Binder design against a quercetin 2,3-dioxygenase C-terminal cupin domain-containing protein from Entomomonas

Target sequence: MNHKQISIRGCILCIGNGVEDDTFTNPNKNVGEINHYIFPILGSGSVSNGQKSLLLEEGKLTDLTAFVGNEINYQVAKESEWVAFNSLLERTMNVQIITETPTNLYKNDLEETIFVALKGEVTINEKSLLPFKSGRLFKSNKATIILNENSILAAITFKE

Starting minibinder, 77 residues: DDFEEIDAGFEVEEIAALLRIRMAESNEDPETVFRIVKRKLKRQRRENPEFDSQSDESFDKAMEAAKRLFEEQLERQ

Predicted complex (target, then binder):
């Protein structure tokens, strides 16, 4: 399996592409200490920590915090694409997946928001994000979010 | 501007957190932990150049600053 890691302001994104049935081991062994999420962009699979196992569905964010353990293993389908979100900060991380252009302006009065495009092109305040490019919106500022068809955006926040 | 693009990269607090995680996982001394983490991060940057616009100089500076922060955190324990 081919995978990459991106560090963005305390979040590590682990990006994987399934080439065949394979087991992907999360390179951060402590991901179960704080929030950990996985989102299958394309394809399906499963995740296990040696005690529990879950089936993962395409397009559904799954919270893996209950998989507290030393190692999380992913079994990926052929030609799948995955993103796992791992917090490096000892603060609660929230991930929201946005798949449709919102009808209202985005605003968060409590925390800044890190936006990361996962698929397609997303425009935030007239700036385009291509896949795995990111930006930040300072708290209390407003954002106009526009998603092209088949685009996916992640909004990442850290609670103080 | 309300929305600002950011570059992916390894910042001081993130590196210090990785050092603390590695230290907690092993019985190795802090210098060994630092070498291991630095080697891993250098490899990741080399393998993922399309996502990392950080210069080698900036990375080295961040690594040294993170080492100092990590050592200060160990002293407070």
């Amino acid at each position: 399996m081919n995978h990459k890691q991106i560090s963005i302001r305390g979040c590590i994104l682990c990006i994987g592409n399934g080439v065949e049935d394979d087991t992907f081991t999360n390179p951060n062994k402590n991901v179960g200490e704080i929030n950990h999420y996985i989102f299958p962009i394309l394809g399906s699979g499963s995740v296990s920590n040696g005690q529990k196992s879950l089936l993962l569905e395409e397009g559904k964010l799954t919270d893996l915090t209950a998989f507290v353990g030393n190692e999380i293993n992913y079994q990926v389908a052929k030609e799948s694409e995955w993103v796992a979100f791992n917090s490096l900060l000892e603060r609660t991380m929230n991930v929201q997946i946005i798949t449709e252009t919102p009808t209202n302006l985005y605003k968060n009065d409590l925390e800044e928001t890190i936006f990361v495009a996962l698929k397609g092109e997303v425009t935030i305040n007239e700036k385009s994000l291509l896949p795995f490019k990111s930006g930040r919106l300072f708290k209390s500022n407003k954002a106009t979010i526009i998603l092209n068809e088949n685009s996916i955006l992640a909004a990442i926040t850290f609670k103080e | 501007d309300d929305f600002e693009e950011i570059d992916a990269g390894f910042e001081v607090e993130e590196i210090a957190a990785l050092l603390r995680i590695r230290m907690a996982e092993s019985n190795e001394d802090p210098e060994t932990v630092f070498r291991i983490v630095k080697r891993k991060l250098k490899r990741q940057r080399r393998e993922n150049p399309e996502f990392d616009s950080q210069s080698d100089e900036s990375f080295d500076k961040a690594m040294e600053a993170a080492k100092r922060l990590f050592e200060e955190q160990l002293e407070r324990q």

The site lay mostly on the target's strands. A short binder strand and the loop after it ran alongside target S134 to R136, and binder G9 paired with the backbone of target S7. The binder's first helix rested against target L88, while its second helix and the following loop reached target K4, Q5, I6 and F132. All structures, and all gains, losses and neutral effects, were computational estimates rather than measurements. Each trial was compared with the parent, meaning the best design up to that point, and every mutation was in the binder.

Trial 1 made E11P, at a loop glutamate that only grazed target R9. Once the proline was in the sequence, predicted affinity was lower, and the parent was kept. The variant could not be placed reliably on the target. With so little contact to lose, the likely cause was proline's restriction of the loop backbone.

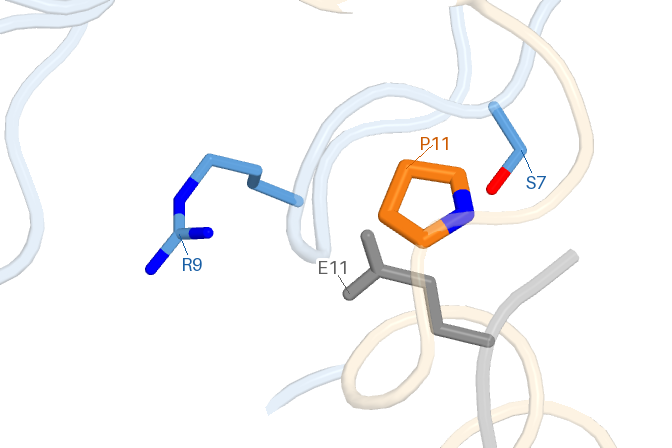
E11P near target S7 and R9, with the old side chain in gray, the new one in orange and target residues in blue. Throughout, dashed lines are the polar contacts of just the one model drawn; only those that persist from model to model count as bonds in the text.

Trial 2 combined F3E, E5K, I6Q and G9M. Binder F3 had nestled among target F115, I124, L137 and their neighbours, and binder E5 had skimmed target K127 to L129. Binder I6 had lain against target I8 and I114, among others, and G9 had supplied the backbone pairing with target S7. The set was flagged as a possible loss of predicted affinity and dropped. No dependable binding mode emerged. Putting polar side chains into two largely hydrophobic contacts was a plausible cause, though no mutation was isolated.

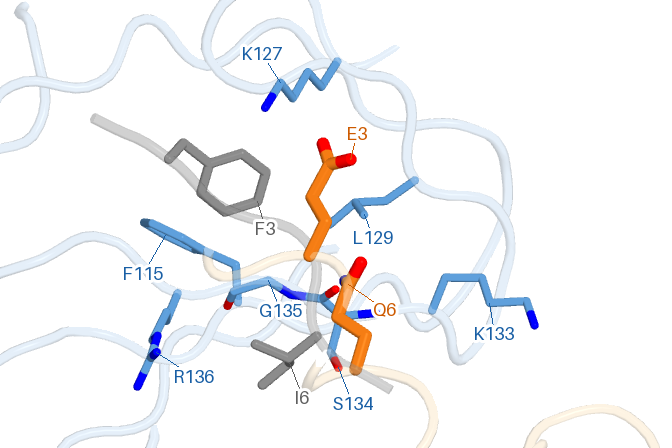
F3E and I6Q laid onto the parent's pose, with target F115, K127, L129 and K133 to R136.

Trial 3 paired E4F with A8L. Binder E4 had held target R136 through a backbone hydrogen bond and a salt bridge, while binder A8 had brushed target I6 to I8. With both present, the binder's hold was predicted to loosen, so the parent stood. The variant's placement was uncertain. Phenylalanine could not replace the charge pairing, and leucine may also have crowded the loop.

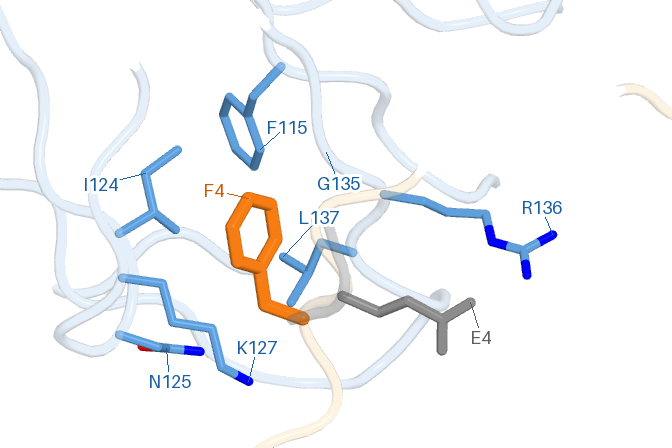
E4F with target F115, I124, K127, R136 and L137.

Trial 4 made D1Q, E14K, A17Y and I21T. Binder D1 had no stable partner, but binder E14 had hydrogen-bonded to target S7 and the backbone of target R9 and G10. Binder A17 and I21 had touched target L88 and N30, respectively. Modelled binding deteriorated after these mutations, and none was kept. No convincing complex was found. Lysine beside target R9, or a bulky tyrosine against target L88, might have unseated the helix.

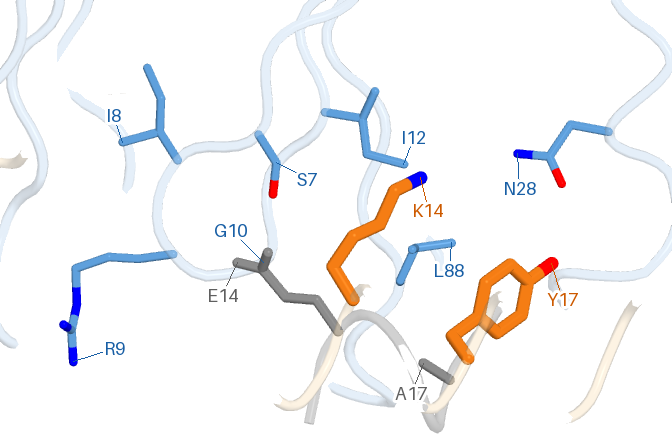
E14K and A17Y with target S7 to G10, I12, N28 and L88.

Trial 5 introduced G9S and F10W, where the old residues had both met target S7, one through its backbone and one by packing. Once they were introduced, the computed interaction strengthened, and the variant became the parent. Binder S9 kept the backbone pairing, and W10 reached target I12 as well as S7. The larger ring probably covered more hydrophobic surface, although the serine may have contributed. Meanwhile, binder E14 lost its bond to target R9, and binder E25 left target K29.

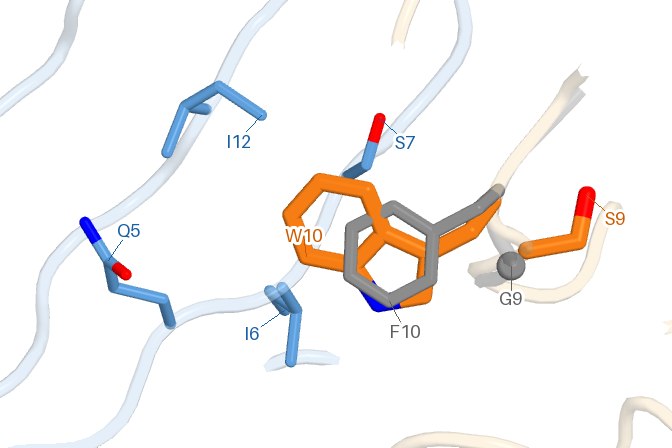
G9S and F10W with target Q5, I6, S7 and I12.

Trial 6 made D2P and E14T. Binder D2 had touched target N141, and binder E14 still bonded to target S7 and G10 and leaned on target L88. With this pair in the sequence, predicted affinity was higher, and both were carried forward. Binder P2 added packing against target L137 and a backbone hydrogen bond with target F138, while T14 settled against target I12. Proline may have steadied the approach to the strand, and the glutamate's hydrogen bonds appeared dispensable in this setting.

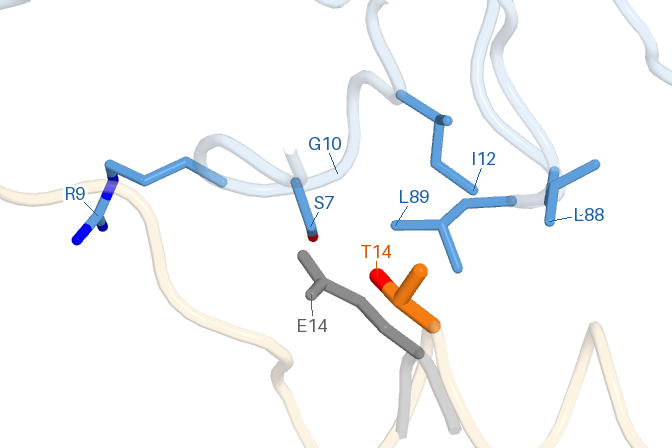
E14T with target S7, R9, G10, I12, L88 and L89.

Trial 7 combined D1H, E5V, W10F and A16V. In the parent, D1 now formed a salt bridge with target K127, E5 only skirted the target, W10 lay against target Q5, S7 and I12, and A16 had no lasting contact. The prediction flagged a possible large affinity loss, and the set was discarded. With no trustworthy structure, the cause stayed open, but losing the salt bridge and shrinking the tryptophan were reasonable suspects.

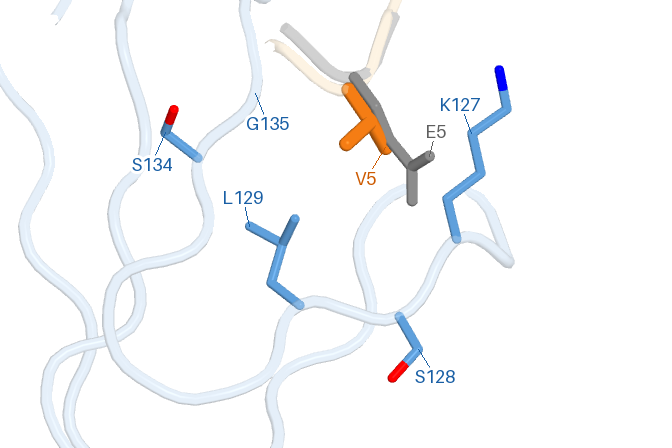
E5V with target K127 to L129, S134 and G135.

Trial 8 made F3H alone. The phenylalanine had contacted target F115, I124, N125, K127 and G135 to L137. With histidine there, the binder's hold was predicted to loosen greatly, and the parent was retained. Binder H3 made no consistent contact, and the binder took a different position on the target. This single change suggested that F3 was an anchor, whose hydrophobic pocket was poorly served by a smaller, more polar ring.

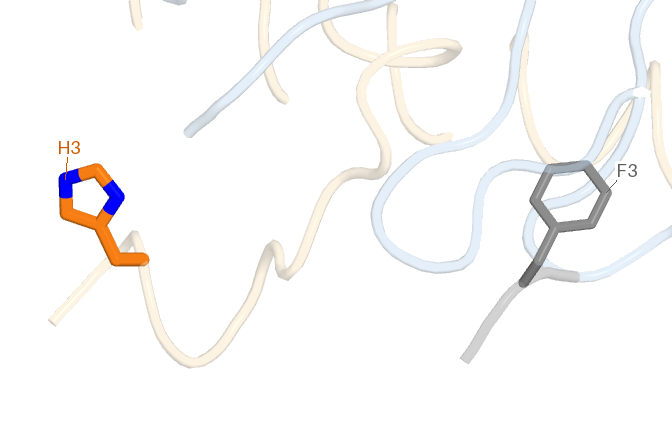
F3H, with the parent laid onto the variant's pose and no target residue drawn.

Trial 9 paired Q44I with F51Y. Binder Q44 had rested on target Q5, and binder F51 on target K4, I6 and F132. Computed binding improved after these mutations, and both entered the parent. The new residues touched the same partners as the old ones, so the contacts did not explain the gain or show which mutation supplied it.

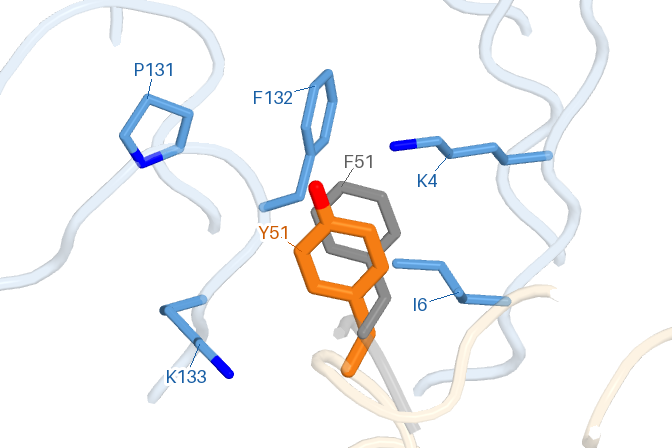
F51Y with target K4, I6 and P131 to K133.

Trial 10 made F3Q, A8R, L18Y and N48T. Binder F3 had filled its pocket, and A8 had lightly touched target I6 to I8. Binder L18 had met target L88, and N48 had contacted target K4 and bonded to the backbone of target Q5. Once these were introduced, the modelled interaction weakened sharply, and they were dropped. The variant had no reliable placement. Loss of the F3 ring could have been enough, given trial 8, so little could be inferred about the others.

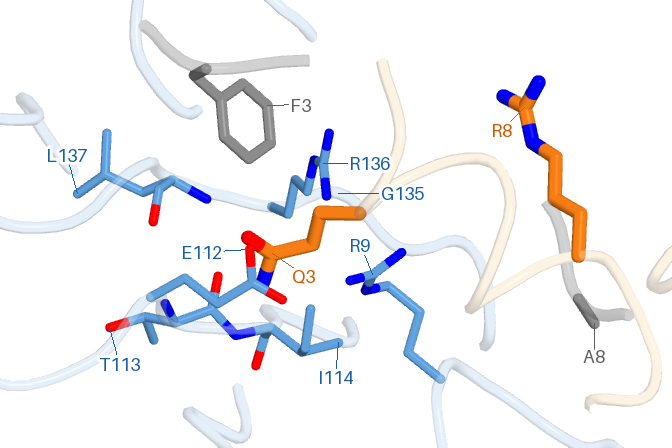
F3Q and A8R laid onto the parent's pose, with target R9, E112 to I114 and G135 to L137.

Trial 11 made D52Y, at a loop aspartate with no regular target partner. Once tyrosine was in the sequence, expected affinity was higher, and the variant became the parent. Binder Y52 packed against target Q5 and I6 and hydrogen-bonded to the backbone of target Q5 and S7. Its long aromatic side chain and polar tip probably reached a strand that aspartate could not, outweighing a lost contact between binder F3 and target N125.

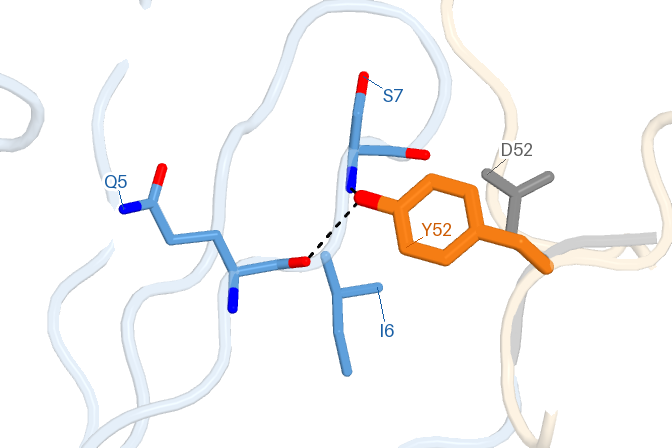
D52Y with target Q5, I6 and S7.

Trial 12 combined F3S, E5L, E13S and E50D. Binder F3 had occupied the pocket, while E5 and E13 had made glancing contacts around target L129 and L89, respectively. Binder E50 had formed a salt bridge with target K4 and a backbone hydrogen bond to target K133. The set was flagged for a possible steep fall in predicted affinity and was not kept. No clear binding mode appeared. Serine presumably left the pocket unfilled, and the shorter aspartate may have reached target K4 less well.

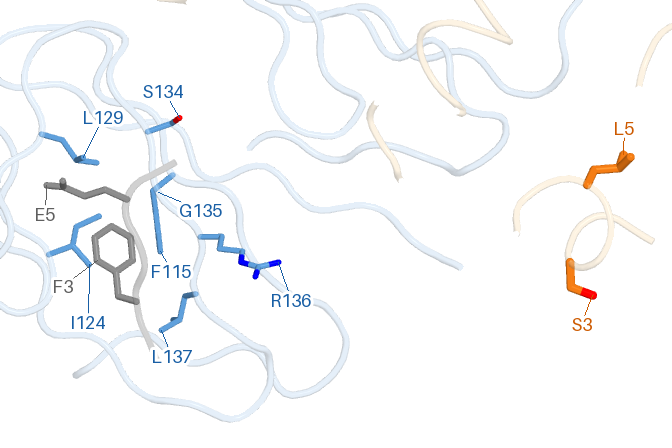
F3S and E5L laid onto the parent's pose, with target F115, I124, L129 and S134 to L137.

Trial 13 made E11Y and Y51L. Binder E11 had brushed target R9 and G10, and binder Y51 had lain against target I6 and F132. With both present, the modelled hold became far looser, and the parent stayed. Binder Y11 packed against target R9, while L51 kept target I6 but lost F132. Both phenylalanine and tyrosine had reached that target ring, so position 51 seemed to need an aromatic residue, though E11Y could have shared the blame.

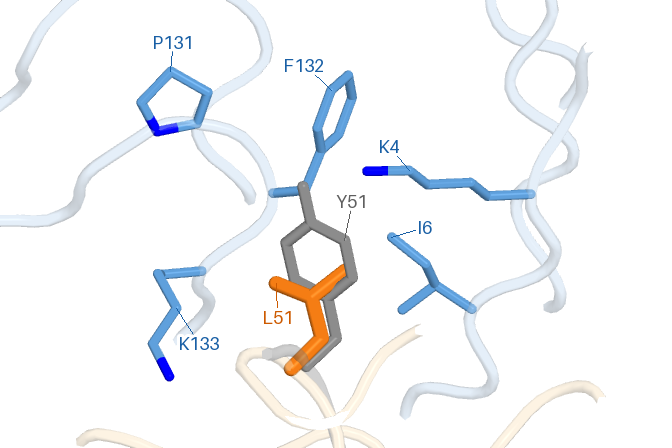
Y51L with target K4, I6 and P131 to K133.

Trial 14 paired D7E with K40D. Binder D7 had no persistent contact, and binder K40 had touched target F24. Predicted binding remained comparable after these mutations, and the parent was left as it was. Neither new residue engaged the target, although binder E13 gained a contact with target L89. The contact with target F24 was probably minor, or its loss was offset.

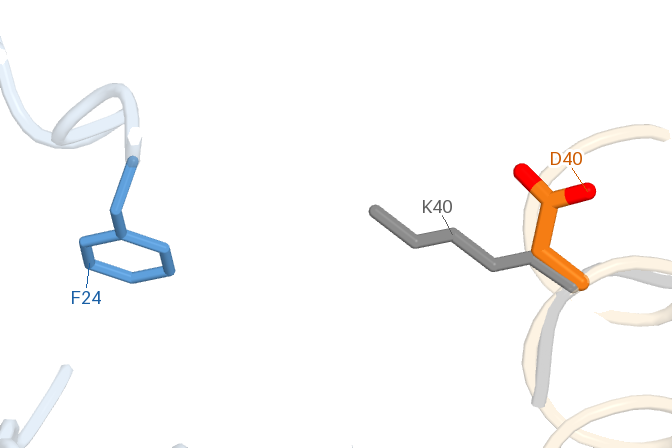
K40D with target F24.

Trial 15 made E5V, D7G, S53T and S55T. Binder E5 had only skimmed target K127 to L129, S134 and G135, and the other three had no stable partners. Once the set was introduced, the computed interaction strengthened, and all four were adopted. Only V5 engaged the target, against K127 and L129. Binder F3 regained target N125, and binder I6 lost target I114. Valine suits strands and offered a plausible hydrophobic gain, but it had also been in the discarded set of trial 7, and the loop mutations may have helped indirectly.

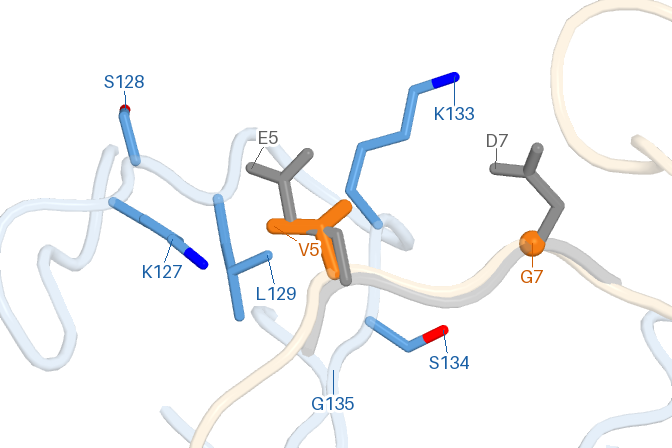
E5V and D7G with target K127 to L129 and K133 to G135.

Trial 16 made E50T, at the glutamate that paired with target K4 and bonded through its backbone to target K133. With threonine in the sequence, predicted affinity was far lower, and the parent was kept. The binder shifted, leaving T50 just grazing target P27, and binder I6, T14 and I21 lost target I8, I12 and L88, respectively. The salt bridge had likely helped to position the whole binder.

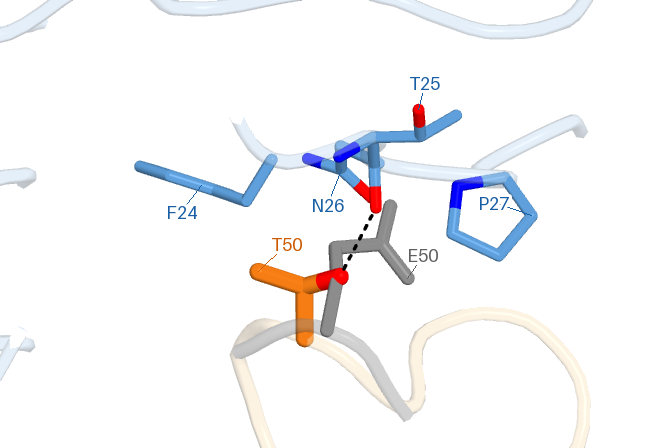
E50T, with the parent laid onto the variant's pose and target F24 to P27 drawn.

The best design overall came from trial 15. It carried D2P, E5V, D7G, G9S, F10W, E14T, Q44I, F51Y, D52Y, S53T and S55T, had a confidently modelled interface, and was predicted to bind far better than the start.

Final sequence: DPFEVIGASWEVETIAALLRIRMAESNEDPETVFRIVKRKLKRIRRENPEYYTQTDESFDKAMEAAKRLFEEQLERQ

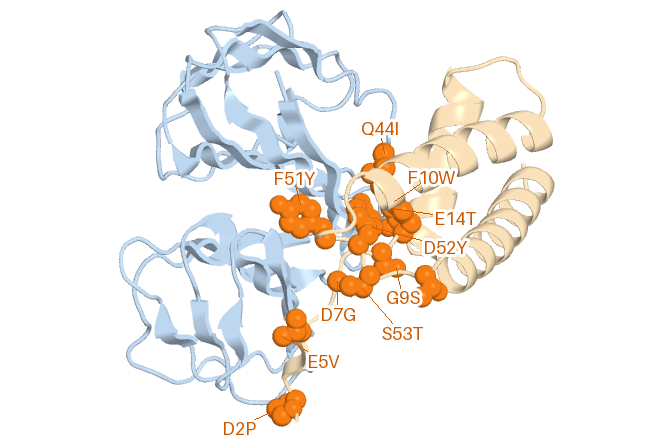
The final complex, with the target in pale blue, the binder in pale orange and side chains that differ from the start as orange spheres.

The predictions favored a binder that paired its backbone with target S7, S134, R136 and F138. The clearest side-chain preferences came from single mutations: phenylalanine at binder position 3 for the pocket of target F115, I124 and L137, glutamate at 50 for target K4, and tyrosine at 52 along target Q5 to S7. Combined mutations gave more tentative support to an aromatic ring at 51 against target F132, tryptophan at 10 and threonine at 14 against target I12, proline at 2, valine at 5, and acidic residues at 1 and 4 for target K127 and R136. The predictions argued against polar replacements at binder position 3, shorter side chains at 50, proline at 11 and, less certainly, loss of the ring at 51.